Scientist: The target is Group-specific protein from Bacillota: MTKTPEPNWQPISALSMIANMIDNQLEDTNEQYTQLLEVNQQPCVLDDYTVCRIIQLHTDQLEFIPIYKKQLEKWQIEVHLTLTQQNEITRLQKQVEQWENVSTDILHLASILKEKTIEKILSKSDLELGIHSLQKYYNSKRYY

The starting antibody Fv, with heavy (H:) and light (L:) chains each numbered sequentially, is: VH: QVQLQESGPGLVKPSETLSLTCTVSGFSISDAQWHWVRQAPGKGLEWLGVIDGGGETIYNTPFTSRLTISVDTSKNQFSLKLSSVTAADTAVYYCARFLRGGFDHWGQGTLVTVSS VL: EIVLTQSPDFQSVTPKEKVTITCRASQSIMKNLHWYQQKPDQSPKLLIKHASKLESGIPSRFSGSGSGTDFTLTINSLEAEDAATYYCQQNWGEIYTFGQGTKLEIK

Predicted starting complex, target first:
């Protein structure tokens, strides 16, 4: 909100479209978090580029999430809502809060993974790492 | 100007049905949410339930088996029926409009006493 | 059910002083909290909606703040007419609930 021009606020008729966008984003974010938790069990799987992309994606999402929160709030303040519309907006507020929490958790996990990338492992001295770790990294890196 | 006014009997016998009507003037009942809230003497506010202009209802959990809220759009009225009353149902009953995030208009309230 | 717990239950205050009333929700309700004033033998009156938006016609000495679980109603420079019971209310859940109330009296 504070970094962007005034958003193009949507009318209440767009509620179902906004609901689908929020629900899909939360679903995708939850899936990515699960995948990153699995990767964290296997250090040296991700490269710097992939970790940086994950960080950028969720940094950007965290900048847009306040816009979704404000859109939902504006409908509550400015529109006379049916019970169905009000309950949907409240449901979506819960979804957005979850989306924010999981994106924040991903950023925390990504900061940990950034110190375990293939490039970070290769830049350390042989005394710190041992040659065997390099071979395990190359065998697992194919996913990105 | 929007006005809400409760009407109905002030005395109800135990085990009978409490019945109240809220008459709305100055605003179409189709365009907001309509609530019943009660307040036992000396106690706080207790939310009972809601109906919207389309007739959809939600009732507070303790009342789901005893409470019926209905709307009559042709009379611009909504109503409350609470069955099987006891002395614990003695309270001031308010009707209220919820619009744009608040109970912005209330009736004056009507005391209903449950007594033999 | 979302429980709203107000603090204090009762407060005796001197005119012109600043008064703070708190409301704590049993779970996050974001900004879905509203404040009401009720004087004896009167209907409740809406003061603040959405945690911080002052209702039209309410004196500017009333303000609200908070988000999530912790909310505050503030009366700057209390007037004698502000003696009343104050309630918070949430509409985050399908079942609406009120706080237990805070009674303010004037010394």
């Amino acid at each position: 909100m504070t970094k962007t021009p005034e958003p193009n606020w949507q009318p209440i008729s767009a509620l179902s479209m906004i609901a689908n966008m929020i629900d899909n984003q939360l679903e995708d974010t939850n899936e990515q978090y699960t995948q990153l938790l699995e990767v964290n069990q296997q250090p040296c799987v991700l490269d710097d580029y992939t970790v940086c992309r994950i960080i950028q994606l969720h940094t950007d999402q965290l900048e847009f999430i306040p816009i979704y929160k404000k859109q939902l709030e504006k409908w509550q303040i400015e529109v006379h809502l049916t019970l169905t519309q009000q309950n949907e907006i409240t449901r979506l507020q819960k979804q957005v809060e979850q989306w924010e929490n999981v994106s924040t958790d991903i950023l925390h996990l990504a900061s940990i993974l950034k110190e375990k990338t293939i490039e970070k492992i290769l830049s350390k001295s042989d005394l710190e790492l041992g040659i065997h770790s390099l071979q395990k990294y190359y065998n697992s890196k194919r996913y990105y | 100007q929007v006005q809400l006014q409760e009407s109905g009997p002030g005395l109800v016998k135990p085990s009978e049905t409490l019945s109240l009507t809220c008459t709305v003037s100055g605003f179409s009942i189709s365009d907001a949410q309509w609530h019943w809230v009660r307040q036992a003497p000396g106690k706080g506010l207790e939310w009972l339930g809601v109906i919207d202009g389309g007739g959809e209802t939600i009732y507070n959990t303790p009342f789901t088996s005893r409470l019926t809220i209905s709307v009559d759009t042709s009379k611009n009225q909504f109503s409350l029926k609470l069955s099987s009353v006891t002395a614990a149902d003695t309270a001031v009953y308010y009707c209220a409009r919820f619009l744009r995030g608040g109970f912005d208009h209330w009736g004056q309230g009507t005391l209903v006493t449950v007594s033999s | 059910e979302i429980v709203l717990t107000q603090s204090p239950d009762f407060q005796s205050v001197t005119p012109k002083e600043k008064v703070t009333i708190t409301c704590r929700a049993s779970q996050s309700i974001m900004k879905n909290l509203h404040w009401y004033q009720q004087k004896p033998d009167q209907s409740p009156k809406l003061l603040i909606k959405h945690a911080s938006k002052l209702e039209s016609g309410i004196p500017s000495r009333f303000s609200g703040s908070g988000s999530g679980t912790d909310f505050t109603l503030t009366i700057n420079s209390l007037e004698a007419e502000d003696a009343a019971t104050y309630y918070c209310q949430q509409n985050w859940g399908e079942i609406y609930t009120f706080g237990q109330g805070t009674k303010l009296e004037i010394k």

Colleague: All structures and binding changes here are computed predictions, not measurements.

Scientist: How would you tag the mutant with H:glutamine 33 to asparagine: better, worse or tie?

Colleague: Better, as predicted, so it becomes the parent. The shorter CDR-H1 amide keeps the hydrogen bond to the backbone of target Leu81. Packing against target Leu83 is lost, as are the bonds from this position and L:Tyr96 to target Gln86. Asparagine may fit more comfortably, but the contacts alone don't explain the gain.

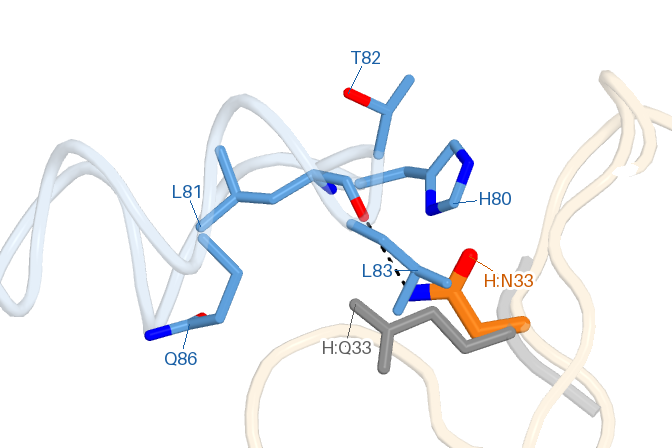
H:glutamine 33 to asparagine, with the old side chain gray, the new one orange, and target His80, Leu81, Thr82, Leu83 and Gln86 blue. These views use one predicted model apiece and draw its polar contacts as dashes; only those that persist from model to model count as bonds in the text.

Scientist: Is binding worse or better with H:asparagine 33 to serine, H:glycine 101 to asparagine and L:asparagine 32 to tyrosine together?

Colleague: Far worse in the prediction, so the parent stays. The original residues hydrogen-bond to target Leu81, Gln76 and Gln93. The mutant cannot be placed reliably on the target, so its contacts are unknown, and no single substitution can be blamed.

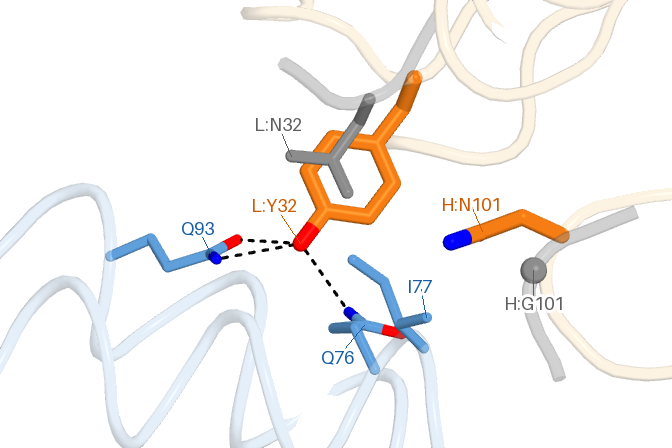
L:asparagine 32 to tyrosine and H:glycine 101 to asparagine, with target Gln76, Ile77 and Gln93.

Scientist: Should H:isoleucine 58 to lysine go into the affinity-maturation round?

Colleague: It's optional; predicted binding is about the same, and the parent stays. Isoleucine in CDR-H2 rests against target Leu83, which lysine only grazes. Elsewhere, H:Arg100 gains contact with target Val79, while L:Met30 loses target Lys69. The isoleucine's packing appears dispensable.

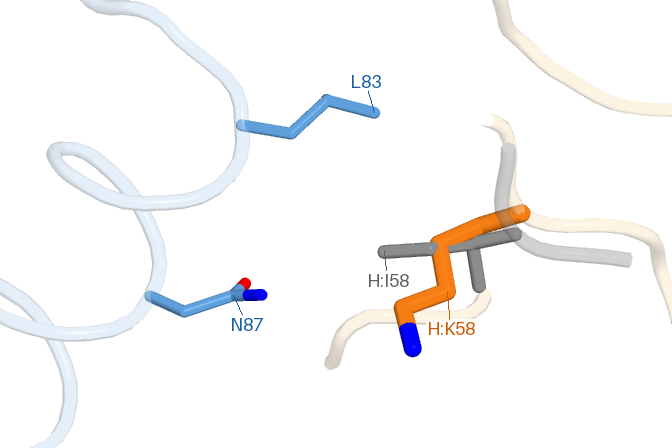
H:isoleucine 58 to lysine, with target Leu83 and Asn87.

Scientist: Should I prioritize a mutant combining H:arginine 100 to tyrosine, L:asparagine 32 to tyrosine and L:tryptophan 92 to aspartate?

Colleague: No, computed binding falls. H:Tyr100 lacks arginine's hydrogen bond to the backbone of target Glu78, and L:Tyr32 bonds to target Gln93 but no longer to Gln76. L:Asp92 forms a salt bridge with target Lys94, replacing tryptophan's broad contact with target Thr90, Gln93 and Lys94. The charge pair apparently cannot offset the combined losses.

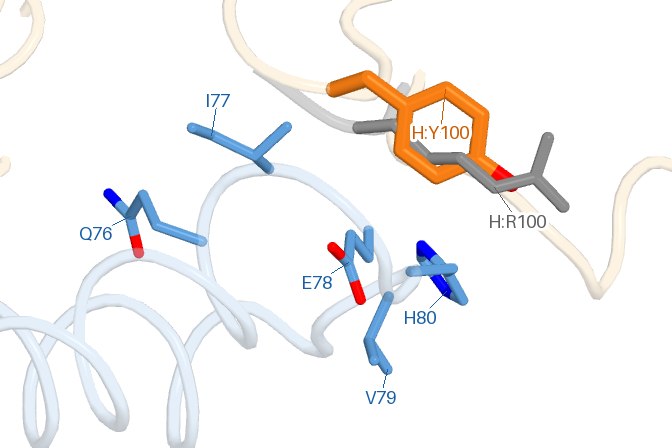
H:arginine 100 to tyrosine, with target Gln76 through His80.

Scientist: Does L:glycine 93 to serine tend to improve or spoil binding?

Colleague: It is predicted to do neither, and isn't kept. Neither residue makes lasting contact with the target from this CDR-L3 position, so the added hydroxyl probably has little to offer.

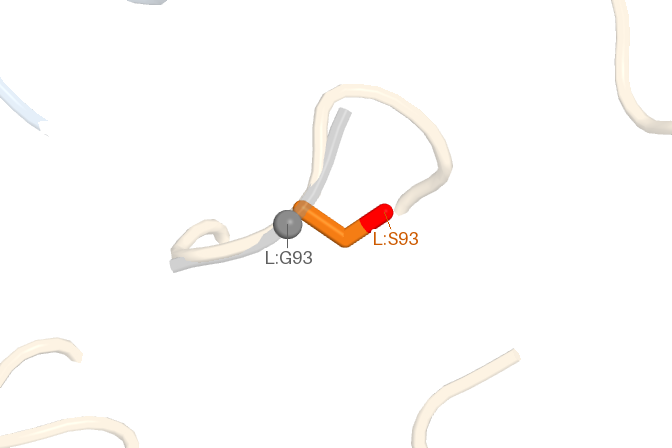
L:glycine 93 to serine, with no target residue near enough to draw.

Scientist: Is the interaction likely to be reinforced by L:asparagine 32 to histidine?

Colleague: No, it is expected to stay about level, so the parent stands. Histidine preserves this CDR-L1 position's hydrogen bonds to target Gln76 and Gln93. It adds packing against target Gln76, but L:His50 loses its own, and L:Met30 leaves target Lys69. The changes may simply cancel.

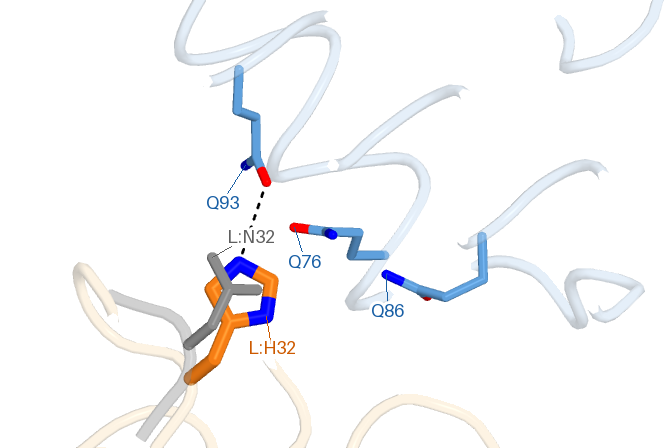
L:asparagine 32 to histidine, with target Gln76, Gln86 and Gln93.

Scientist: Better, worse or tie for H:glycine 101 to methionine?

Colleague: Far better in the prediction, making this the new parent. Glycine in CDR-H3 forms a backbone-to-backbone hydrogen bond with target Gln76, whereas methionine lays a flexible, nonpolar side chain against that residue. L:Asn32 loses its bonds to target Gln76 and Gln93, and L:Met30 its contact with target Lys69. The newly covered surface plausibly outweighs those losses.

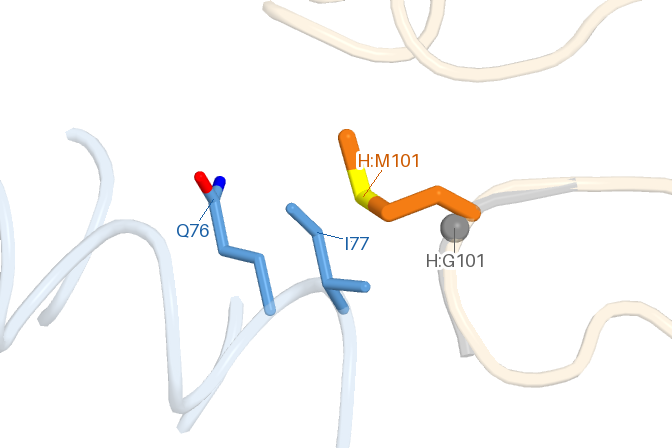
H:glycine 101 to methionine, with target Gln76 and Ile77.

Scientist: Does binding get worse or better with H:asparagine 33 to leucine, L:asparagine 32 to tyrosine and L:tryptophan 92 to arginine?

Colleague: Far worse, as modelled. No trustworthy bound arrangement emerges. Leucine's side chain cannot reproduce the hydrogen bond to target Leu81, and arginine may poorly replace the ring lying on target Thr90, Gln93 and Lys94, but the effects can't be separated.

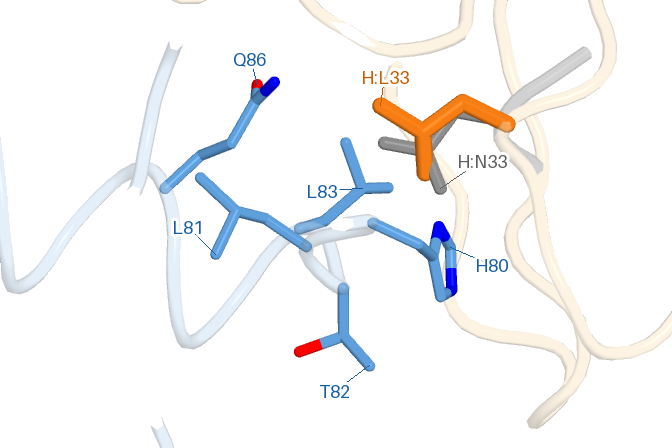
H:asparagine 33 to leucine, with target His80 through Leu83 and Gln86.

Scientist: Does L:asparagine 91 to aspartate belong in the maturation round?

Colleague: No, it is predicted to undermine binding. Asparagine in CDR-L3 only brushes target Gln86, while aspartate bonds to it through its own backbone. H:Leu99 also gains a backbone bond to target His80, but H:Met101 loses its packing against target Gln76. That loss, or the cost of bringing a charge into the interface, may be responsible.

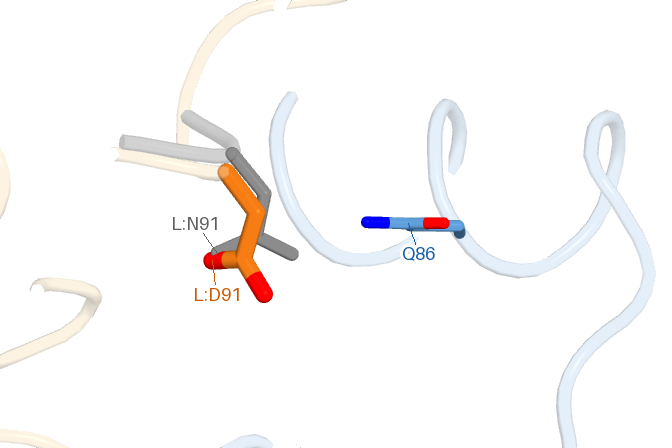
L:asparagine 91 to aspartate, with target Gln86.

Scientist: When choosing binders to make, should I prioritize H:aspartate 52 to serine?

Colleague: No, predicted binding falls sharply. Both CDR-H2 residues sit against target Leu83, but only aspartate hydrogen-bonds to its backbone. Serine is probably too short to reach, and new packing between H:Asn33 and that leucine doesn't compensate.

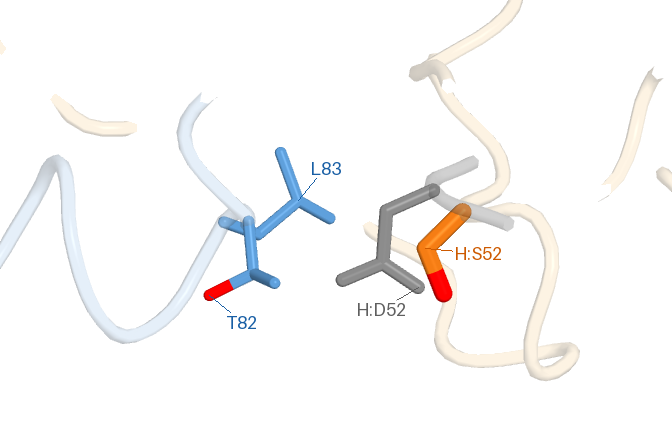
H:aspartate 52 to serine, with target Thr82 and Leu83.

Scientist: Would H:arginine 100 to tryptophan improve binding or spoil it?

Colleague: It is expected to spoil it badly. Tryptophan keeps the CDR-H3 contacts with target Ile77 and Glu78 and adds Val79, while L:Asn32 regains its bond to target Gln76. Like tyrosine, though, it loses the hydrogen bond to the backbone of target Glu78. That bond, perhaps with arginine's positive charge, seems to matter more than aromatic bulk.

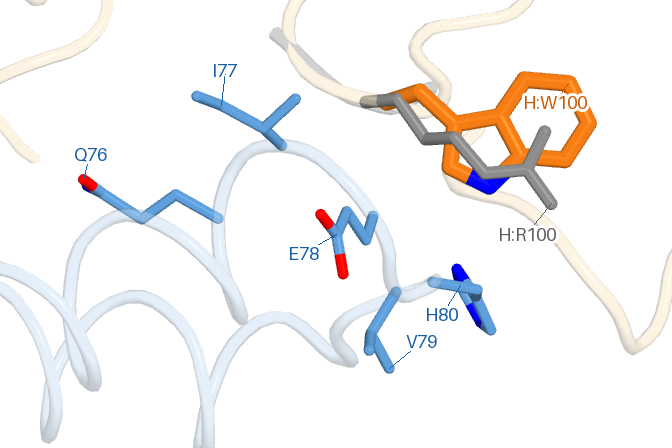
H:arginine 100 to tryptophan, with target Gln76 through His80.

Scientist: Is H:valine 50 to glutamate likely to reinforce the interaction?

Colleague: No, the modelled interaction is severely undermined. Either residue touches target Leu83 from CDR-H2, so the contacts don't show why. A likely reason is the cost of stripping water from a carboxylate to place it against a nonpolar side chain.

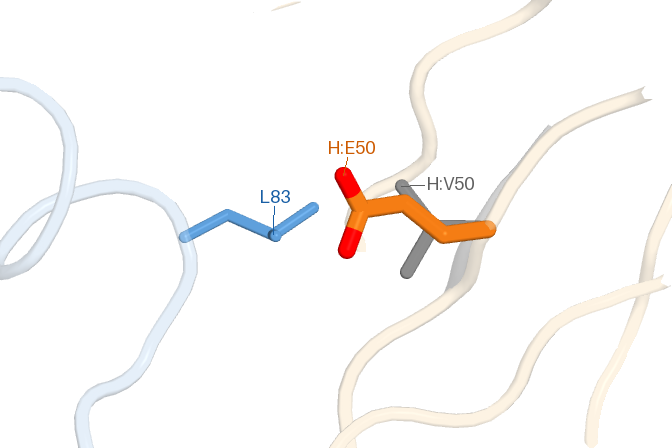
H:valine 50 to glutamate, with target Leu83.

Scientist: Which tag fits H:aspartate 52 to tryptophan, H:leucine 99 to tyrosine and L:glutamate 94 to phenylalanine together: better, worse or tie?

Colleague: Worse, by a wide predicted margin. The parent's residues engage target Leu83, His80 and Asn87, respectively, but the mutant's placement is too uncertain to read contacts from. The aromatic rings may crowd the site while removing useful hydrogen bonds.

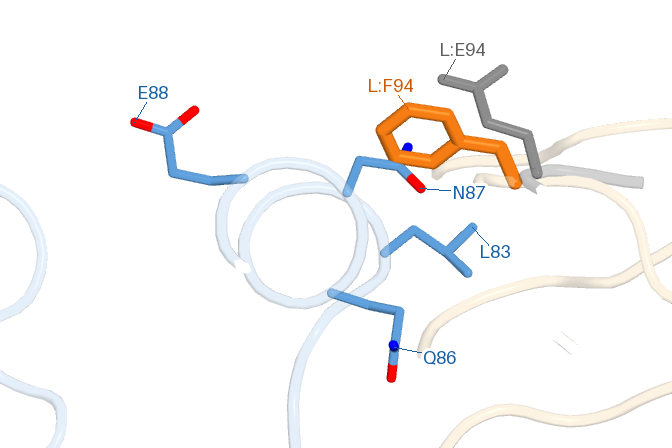
L:glutamate 94 to phenylalanine, with the mutant laid onto the parent's pose beside target Leu83, Gln86, Asn87 and Glu88.

Scientist: Is binding worse or better with just L:glutamate 94 to leucine?

Colleague: Predicted binding is worse. Leucine still meets target Asn87 from CDR-L3 but cannot accept a hydrogen bond as glutamate does. That suggests the target's amide prefers a polar partner.

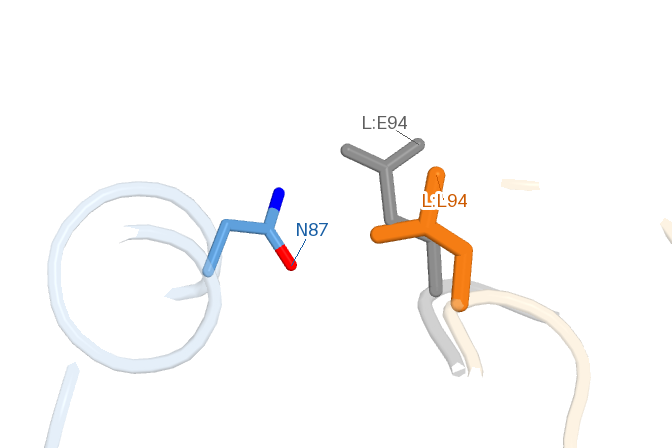
L:glutamate 94 to leucine, with target Asn87.

Scientist: Should H:serine 30 to aspartate, H:isoleucine 58 to lysine and L:lysine 53 to isoleucine go into the maturation round together?

Colleague: Yes, they boost computed binding, and this mutant becomes the parent. H:Asp30, like serine, only skims target His80, and H:Lys58 again loosens contact with target Leu83. L:Ile53 in CDR-L2 keeps lysine's contact with target Ile77 and may suit that nonpolar neighbor better. H:Lys58 alone is neutral in an earlier parent, but neither other substitution is isolated, so the credit stays with the set.

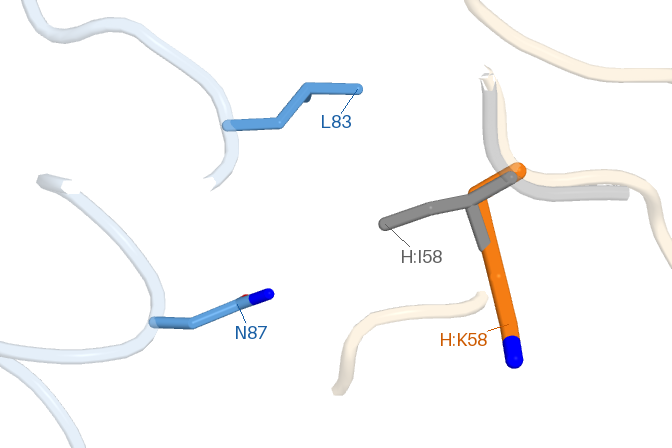
H:isoleucine 58 to lysine in the combined mutant, with target Leu83 and Asn87.

Scientist: Which design ranks best overall?

Colleague: That last mutant, predicted to bind far better than the start. It carries H:Asp30, H:Asn33, H:Lys58, H:Met101 and L:Ile53: VH: QVQLQESGPGLVKPSETLSLTCTVSGFSIDDANWHWVRQAPGKGLEWLGVIDGGGETKYNTPFTSRLTISVDTSKNQFSLKLSSVTAADTAVYYCARFLRMGFDHWGQGTLVTVSS VL: EIVLTQSPDFQSVTPKEKVTITCRASQSIMKNLHWYQQKPDQSPKLLIKHASILESGIPSRFSGSGSGTDFTLTINSLEAEDAATYYCQQNWGEIYTFGQGTKLEIK

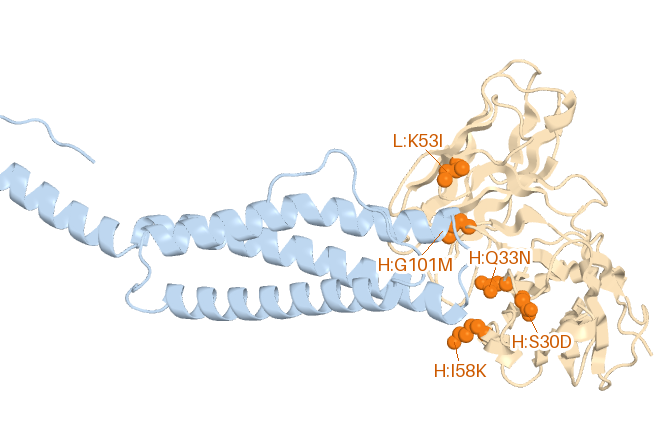
The whole final complex, with the target pale blue, the binder pale orange and side chains that differ from the start as orange spheres.

Scientist: What does this target want from a binder?

Colleague: The predictions favor polar side chains that reach the target's backbone in and around its loop: H:Arg100 to Glu78, H:Asn33 to Leu81 and H:Asp52 to Leu83. They also favor a hydrogen-bond acceptor, L:Glu94, facing target Asn87.

Around those bonds they favor nonpolar packing, especially H:Met101 against target Gln76 and H:Val50 against target Leu83. The best design also sets H:Leu99 on target His80, L:Ile53 on target Ile77 and L:Trp92 along the target helix from Thr90 to Lys94, though none is varied alone.

They argue against a negative charge in place of H:Val50 or L:Asn91, shortening H:Asp52 to serine, and trading the hydrogen bonds of H:Arg100 or L:Glu94 for aromatic or nonpolar bulk.